Designing a minibinder against the ADP-ribose pyrophosphatase YjhB

How does a small protein grip an exposed strand, where backbone groups need hydrogen-bond partners and nearby aromatic rings offer surfaces to cover? That was the problem posed by this site on YjhB, a NUDIX-family enzyme from Haloarculaceae.

The target sequence was: MVEFHVSKPTVNPTTSDPVTGGRLRSGAKALIRSSDLVLLVKEHHADGTPFWTLPGGGIQAGEDDREALERELAEELGCRSVIRGPVATVYYAHHSCSQTLSAYRVFGCQLLDQPTPNAAEGIQTARWVRPESPPAQTLPQVRWVLRTHYW

The starting binder, 92 residues long, was: MTKSMSQLDMKDSPLPEEEREEIQEDFEEVNEAAEESEEAQKEAIEKLIKKLKKKREELEEELEESGGEDEEIKSKINFIQFLINIGETMLQ

Structure prediction before any mutation:
Amino acid sequence: MVEFHVSKPTVNPTTSDPVTGGRLRSGAKALIRSSDLVLLVKEHHADGTPFWTLPGGGIQAGEDDREALERELAEELGCRSVIRGPVATVYYAHHSCSQTLSAYRVFGCQLLDQPTPNAAEGIQTARWVRPESPPAQTLPQVRWVLRTHYW
Amino acid sequence: MTKSMSQLDMKDSPLPEEEREEIQEDFEEVNEAAEESEEAQKEAIEKLIKKLKKKREELEEELEESGGEDEEIKSKINFIQFLINIGETMLQ
């Protein structure tokens, strides 16, 4: 699960996309391979419960999804990167949160530096894992991505 | 490109639990279709959208029969429209 920014649970619906009556939030996630391994990061929910996910985050004003992902990989892992083609999109829908749909496009990526997890960005650690046996508490959507993009 | 409805929060949905569970299962089928192919998933999403539009049409008829003012029916139509919008976004 891409962690929703700890934000107000009640936000007026804004029609900032072609779909009226709800909100669309966008982000990007990185599927990063090294040989037969994939990089996951460990974060915590607001209640302290840990989870493993793909590195990445939300798109800010003035950037596209690839620019956002390059920025996020630098912030979260201290890495320059090459962003390749998109491979999947994962969605989160919250009716109770002003009918918000969050869409995170997953890109194949290469890191050009050794990852250094940034705790100030909420990244507790990073681990190269076998995609067929990710750690316990890996988000279900990440497990889905790993199953559908074989290595 | 494959898609996943990874979390669908329907806790405050005006629909009965049985209908919410059916919708959850329909989105799970969309996720599962990706394991076969992108085309299979596209067909699953299109089937889901068609089913939701039929439900919306039924509710719209029900609303008209009630005189057009039933707030509970309006709330259901709004929720179904949200789901249709999700499906259409996933097709893009």

The binder laid its first strand along the target's, with its first and third helices supplying further contacts. All structures and binding changes here were computed, not observed.

We began with M90F, in the binder's third helix, where methionine rested against target Tyr91. The prediction was a far poorer binder than the starting design. No reliable pose emerged; perhaps a rigid ring could not fit where the flexible chain had.

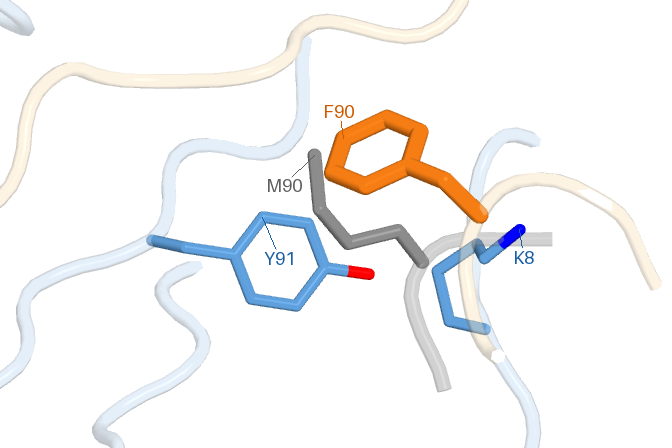
M90F near target Lys8 and Tyr91, with the old side chain gray, the new one orange and target residues blue. Each close-up shows one of several predicted models, with close polar atoms joined by dashes; a bond that most other predictions lack is treated as absent in the text.

M5Y changed a binder strand residue that touched target Tyr91 and Ala93. In this variant, the modelled hold was stronger, and it became the running best. Tyr5 lay against target Val90, Gln141 and Trp144 and made the backbone hydrogen bonds to Thr89 and Tyr91 previously made by binder Ser4. The strand apparently slid by one residue, letting the ring reach the target's helix.

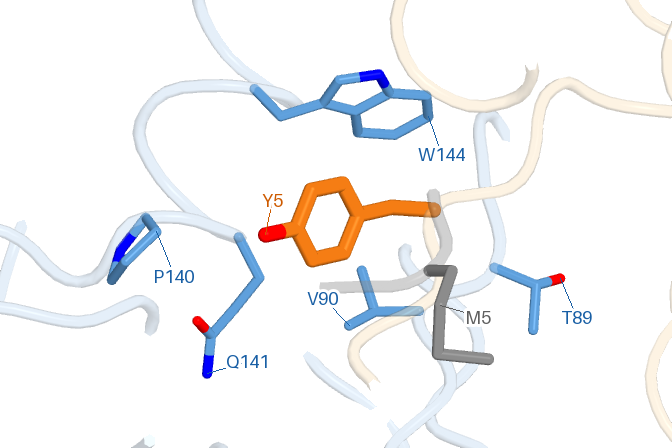
M5Y, with the old binder laid onto the new pose, near target Thr89, Val90, Gln141 and Trp144.

K3R replaced a binder loop lysine that paired with target Thr89, touched Trp144 and hydrogen-bonded to the Thr148 backbone. The edit appeared to impair predicted binding. Arginine kept the first two contacts but lost the third, which may have suited lysine's compact tip better.

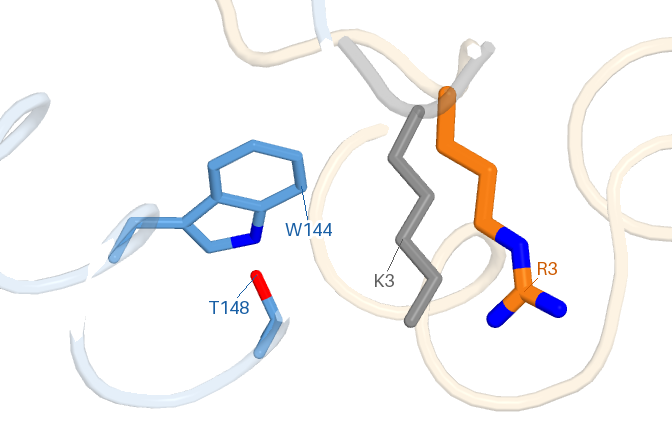
K3R beside target Trp144 and Thr148.

M90S returned to the binder methionine on target Tyr91. This was predicted to bind far more poorly than the running best, and its placement was uncertain. Serine was probably too short and polar to cover the ring.

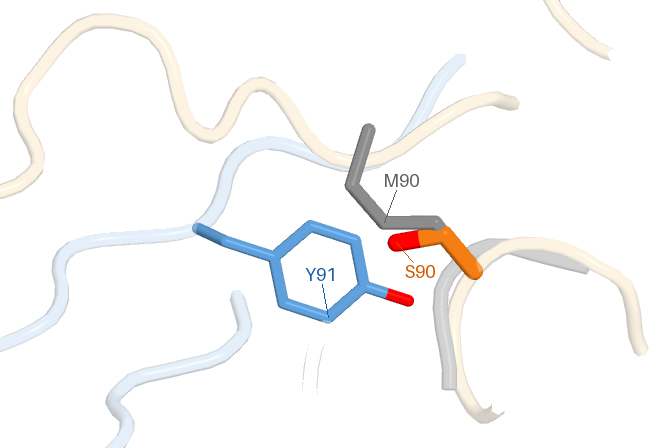
M90S, laid onto the earlier design's pose, beside target Tyr91.

S6E altered a binder strand serine that only grazed target Tyr91. The variant's computed hold was much weaker. With no dependable pose, contacts could not explain why, though a larger, charged side chain may have disturbed strand pairing.

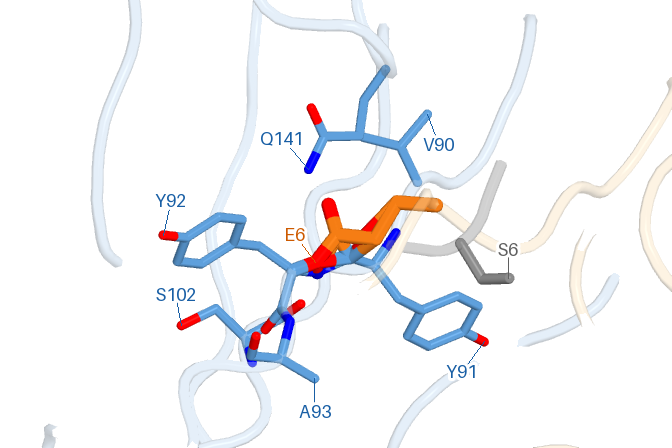
S6E near target Val90, Tyr91, Tyr92 and Ala93.

D12P changed a binder loop aspartate lying against target Ser96. In the model, it impaired binding severely and left no trustworthy arrangement of the complex. Proline restricts the backbone and lacks an amide hydrogen, so it may have distorted the loop.

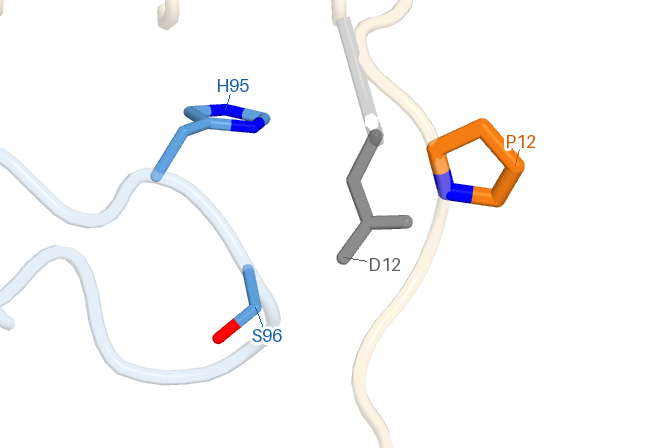
D12P, laid onto the earlier design's pose, near target His95 and Ser96.

T89H edited the binder's own Thr89, in the third helix, which touched target Tyr91 and Leu101. Predicted to be a better binder, it joined M5Y in the running best. Histidine kept both contacts and added a hydrogen bond to Tyr91, a plausible source of the gain.

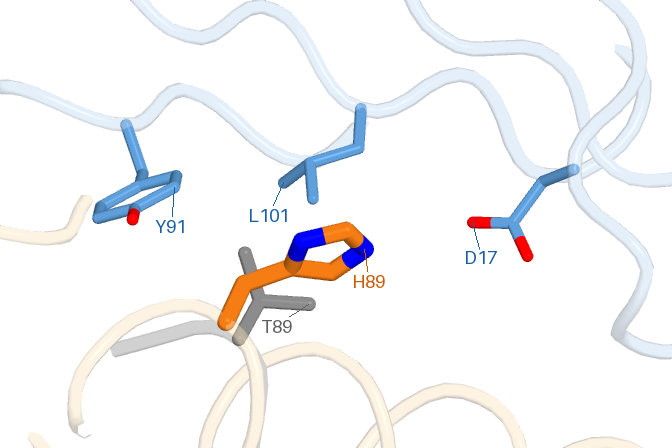
T89H among target Asp17, Tyr91 and Leu101.

F82W, in the same helix, replaced a phenylalanine nestled against target Ala93, His95 and Gln99. The expected hold was stronger, and the edit was carried forward. Tryptophan retained those neighbours, reached His94 and hydrogen-bonded to the Gln99 backbone. Its broader ring and NH donor likely outweighed the loss of binder His89's contact with target Leu101.

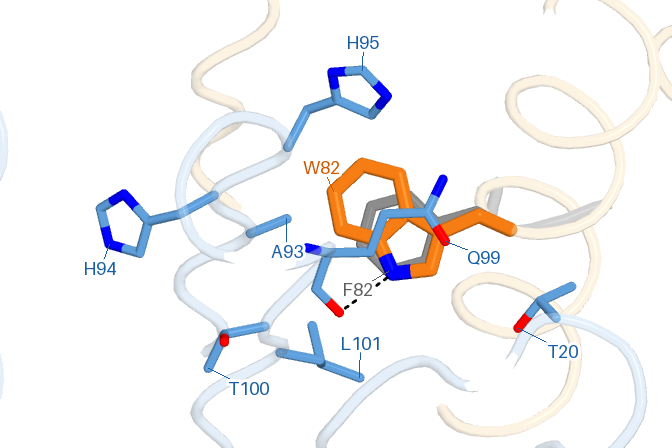
F82W with target Ala93, His94, His95 and Gln99.

S13A changed a binder loop serine that brushed target His95. It appeared to have essentially no effect on predicted binding and was not kept. Alanine made equally faint contact, suggesting that the hydroxyl contributed little.

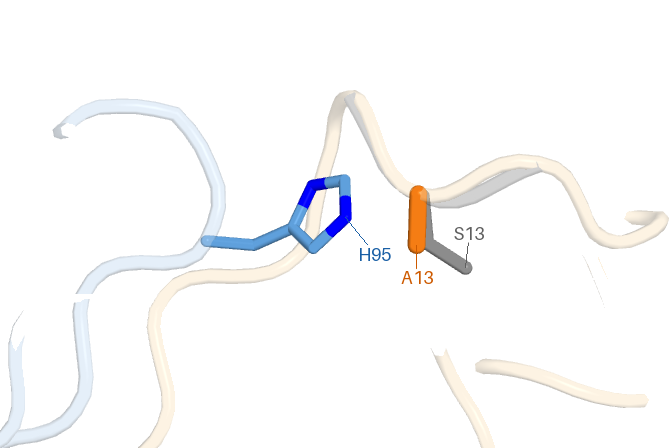
S13A beside target His95.

W82L exchanged the binder tryptophan spanning target Ala93, His94, His95 and Gln99. The model made this a far poorer binder than the running best. Leucine merely skimmed Thr20 and Gln99, and hydrogen bonds from binder Asp9 to target His95 and binder Asn78 to target Gln99 also vanished. A large aromatic side chain seemed to support this whole region.

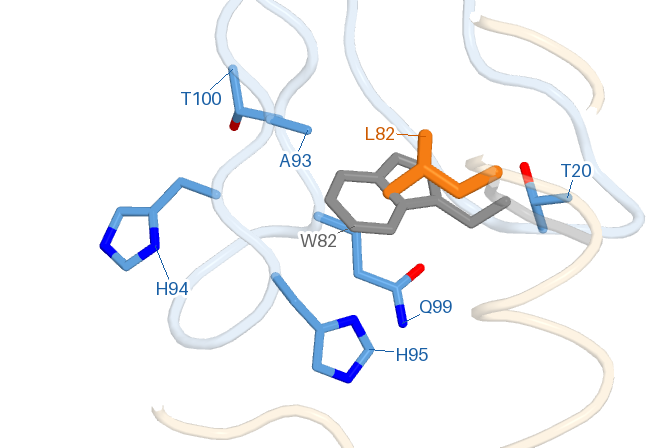
W82L among target Thr20, Ala93, His94, His95 and Gln99.

A34G removed a methyl group in the binder's first helix that sat against target Trp144. The computed hold was about unchanged, and alanine stayed. Glycine scarcely reached Trp144 and Thr148, but binder Glu35 now leaned on Trp144, possibly compensating.

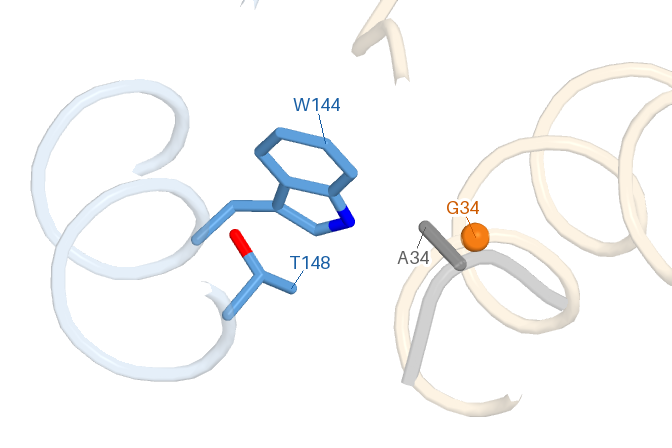
A34G near target Trp144 and Thr148.

A34Q lengthened that same binder alanine facing target Trp144. It appeared to impair modelled binding greatly. Glutamine still touched the ring, but despite gains elsewhere, binder Lys3 and Asn31 lost hydrogen bonds to target Thr148 and Trp144, and binder Tyr5 left target Val90. Glycine had also cost the Lys3 and Tyr5 contacts, so crowding around Trp144 was the likelier cause.

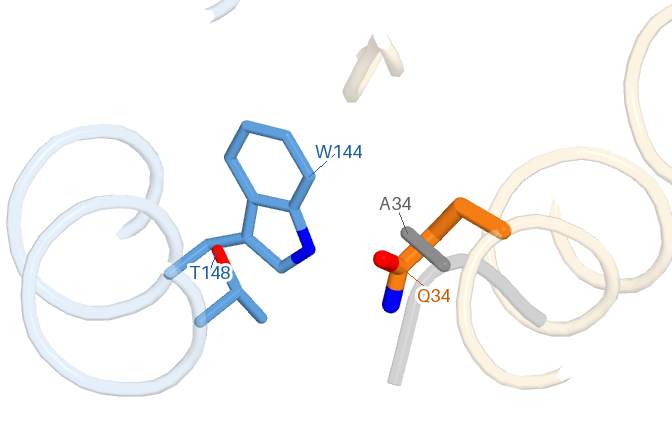
A34Q beside target Trp144 and Thr148.

N31E changed a residue in the binder's first helix that made a backbone hydrogen bond with target Trp144. The prediction was a much poorer binder than the running best. That bond survived and contacts were added elsewhere, leaving the result unexplained; the new negative charge may have been poorly accommodated.

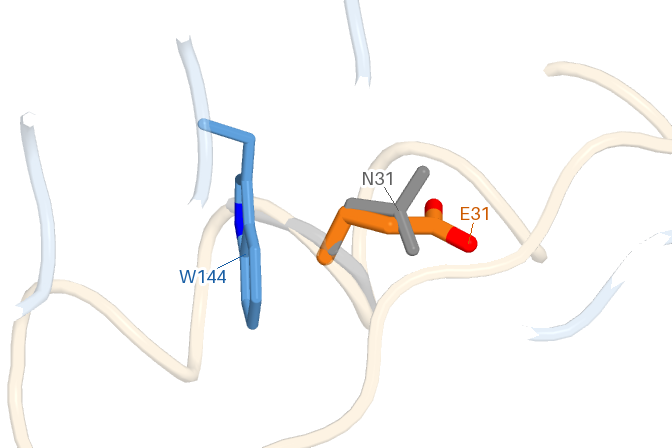
N31E next to target Trp144.

D12G revisited the binder's loop aspartate, which by now touched and hydrogen-bonded to target His95 and Ser96. The expected hold was much the same, so the running best stood. Glycine kept only a glancing contact with His95, while binder Lys11 gained a backbone hydrogen bond to it. Proline's penalty thus probably reflected backbone shape more than the missing aspartate.

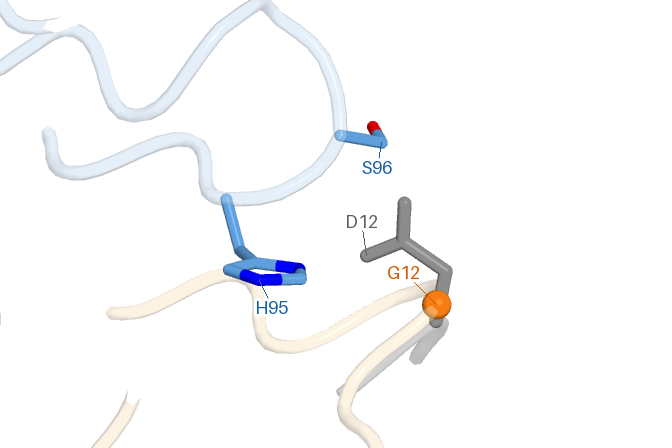
D12G beside target His95 and Ser96.

T2E replaced a threonine near the binder's amino terminus that touched target Val87. The edit appeared to impair computed binding. Glutamate contacted target Pro86, hydrogen-bonded to Thr89 and formed a salt bridge with Arg105, but binder Lys3 lost its bond to Thr148. The new polar contacts may not have repaid the cost of stripping water from a charge.

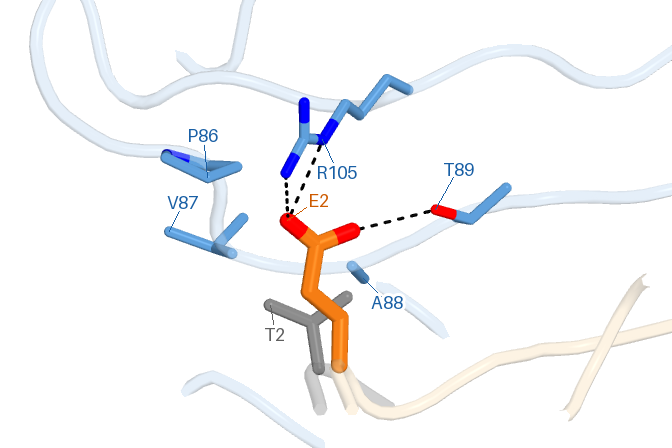
T2E near target Pro86, Val87, Thr89 and Arg105.

N85R changed a residue in the binder's third helix that just reached target Thr20. It was predicted to be on par with the running best and was not adopted. Arginine spread across target Val19, Thr20 and Gly21, contacts perhaps too peripheral to matter.

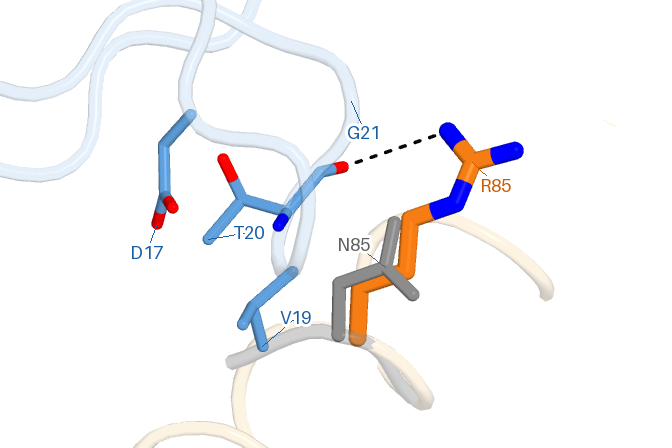
N85R near target Val19, Thr20 and Gly21.

The best design overall combined M5Y, T89H and F82W. It had a confidently modelled interface and was predicted to bind far better than the start.

Its sequence was: MTKSYSQLDMKDSPLPEEEREEIQEDFEEVNEAAEESEEAQKEAIEKLIKKLKKKREELEEELEESGGEDEEIKSKINFIQWLINIGEHMLQ

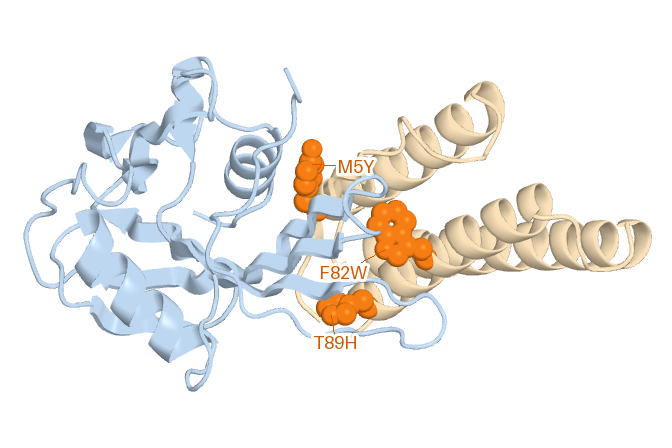
The final complex, with the target pale blue, the binder pale orange and side chains that differ from the start as orange spheres.

So what did this target want? The predictions favored backbone pairing from binder positions 3, 5, 7 and 9 to target Thr89 through His95, flanked by rings: tyrosine at 5 against target Trp144, tryptophan at 82 bonding to target Gln99, and histidine at 89 bonding to target Tyr91. They also favored keeping the binder's flexible, nonpolar Met90, its Lys3 and a small residue at 34.

They disfavored glutamate at binder positions 2, 6 and 31, arginine at 3, proline at 12, glutamine at 34, leucine at 82, and phenylalanine or serine at 90. Extra contacts alone, even a salt bridge, did not ensure better predicted binding.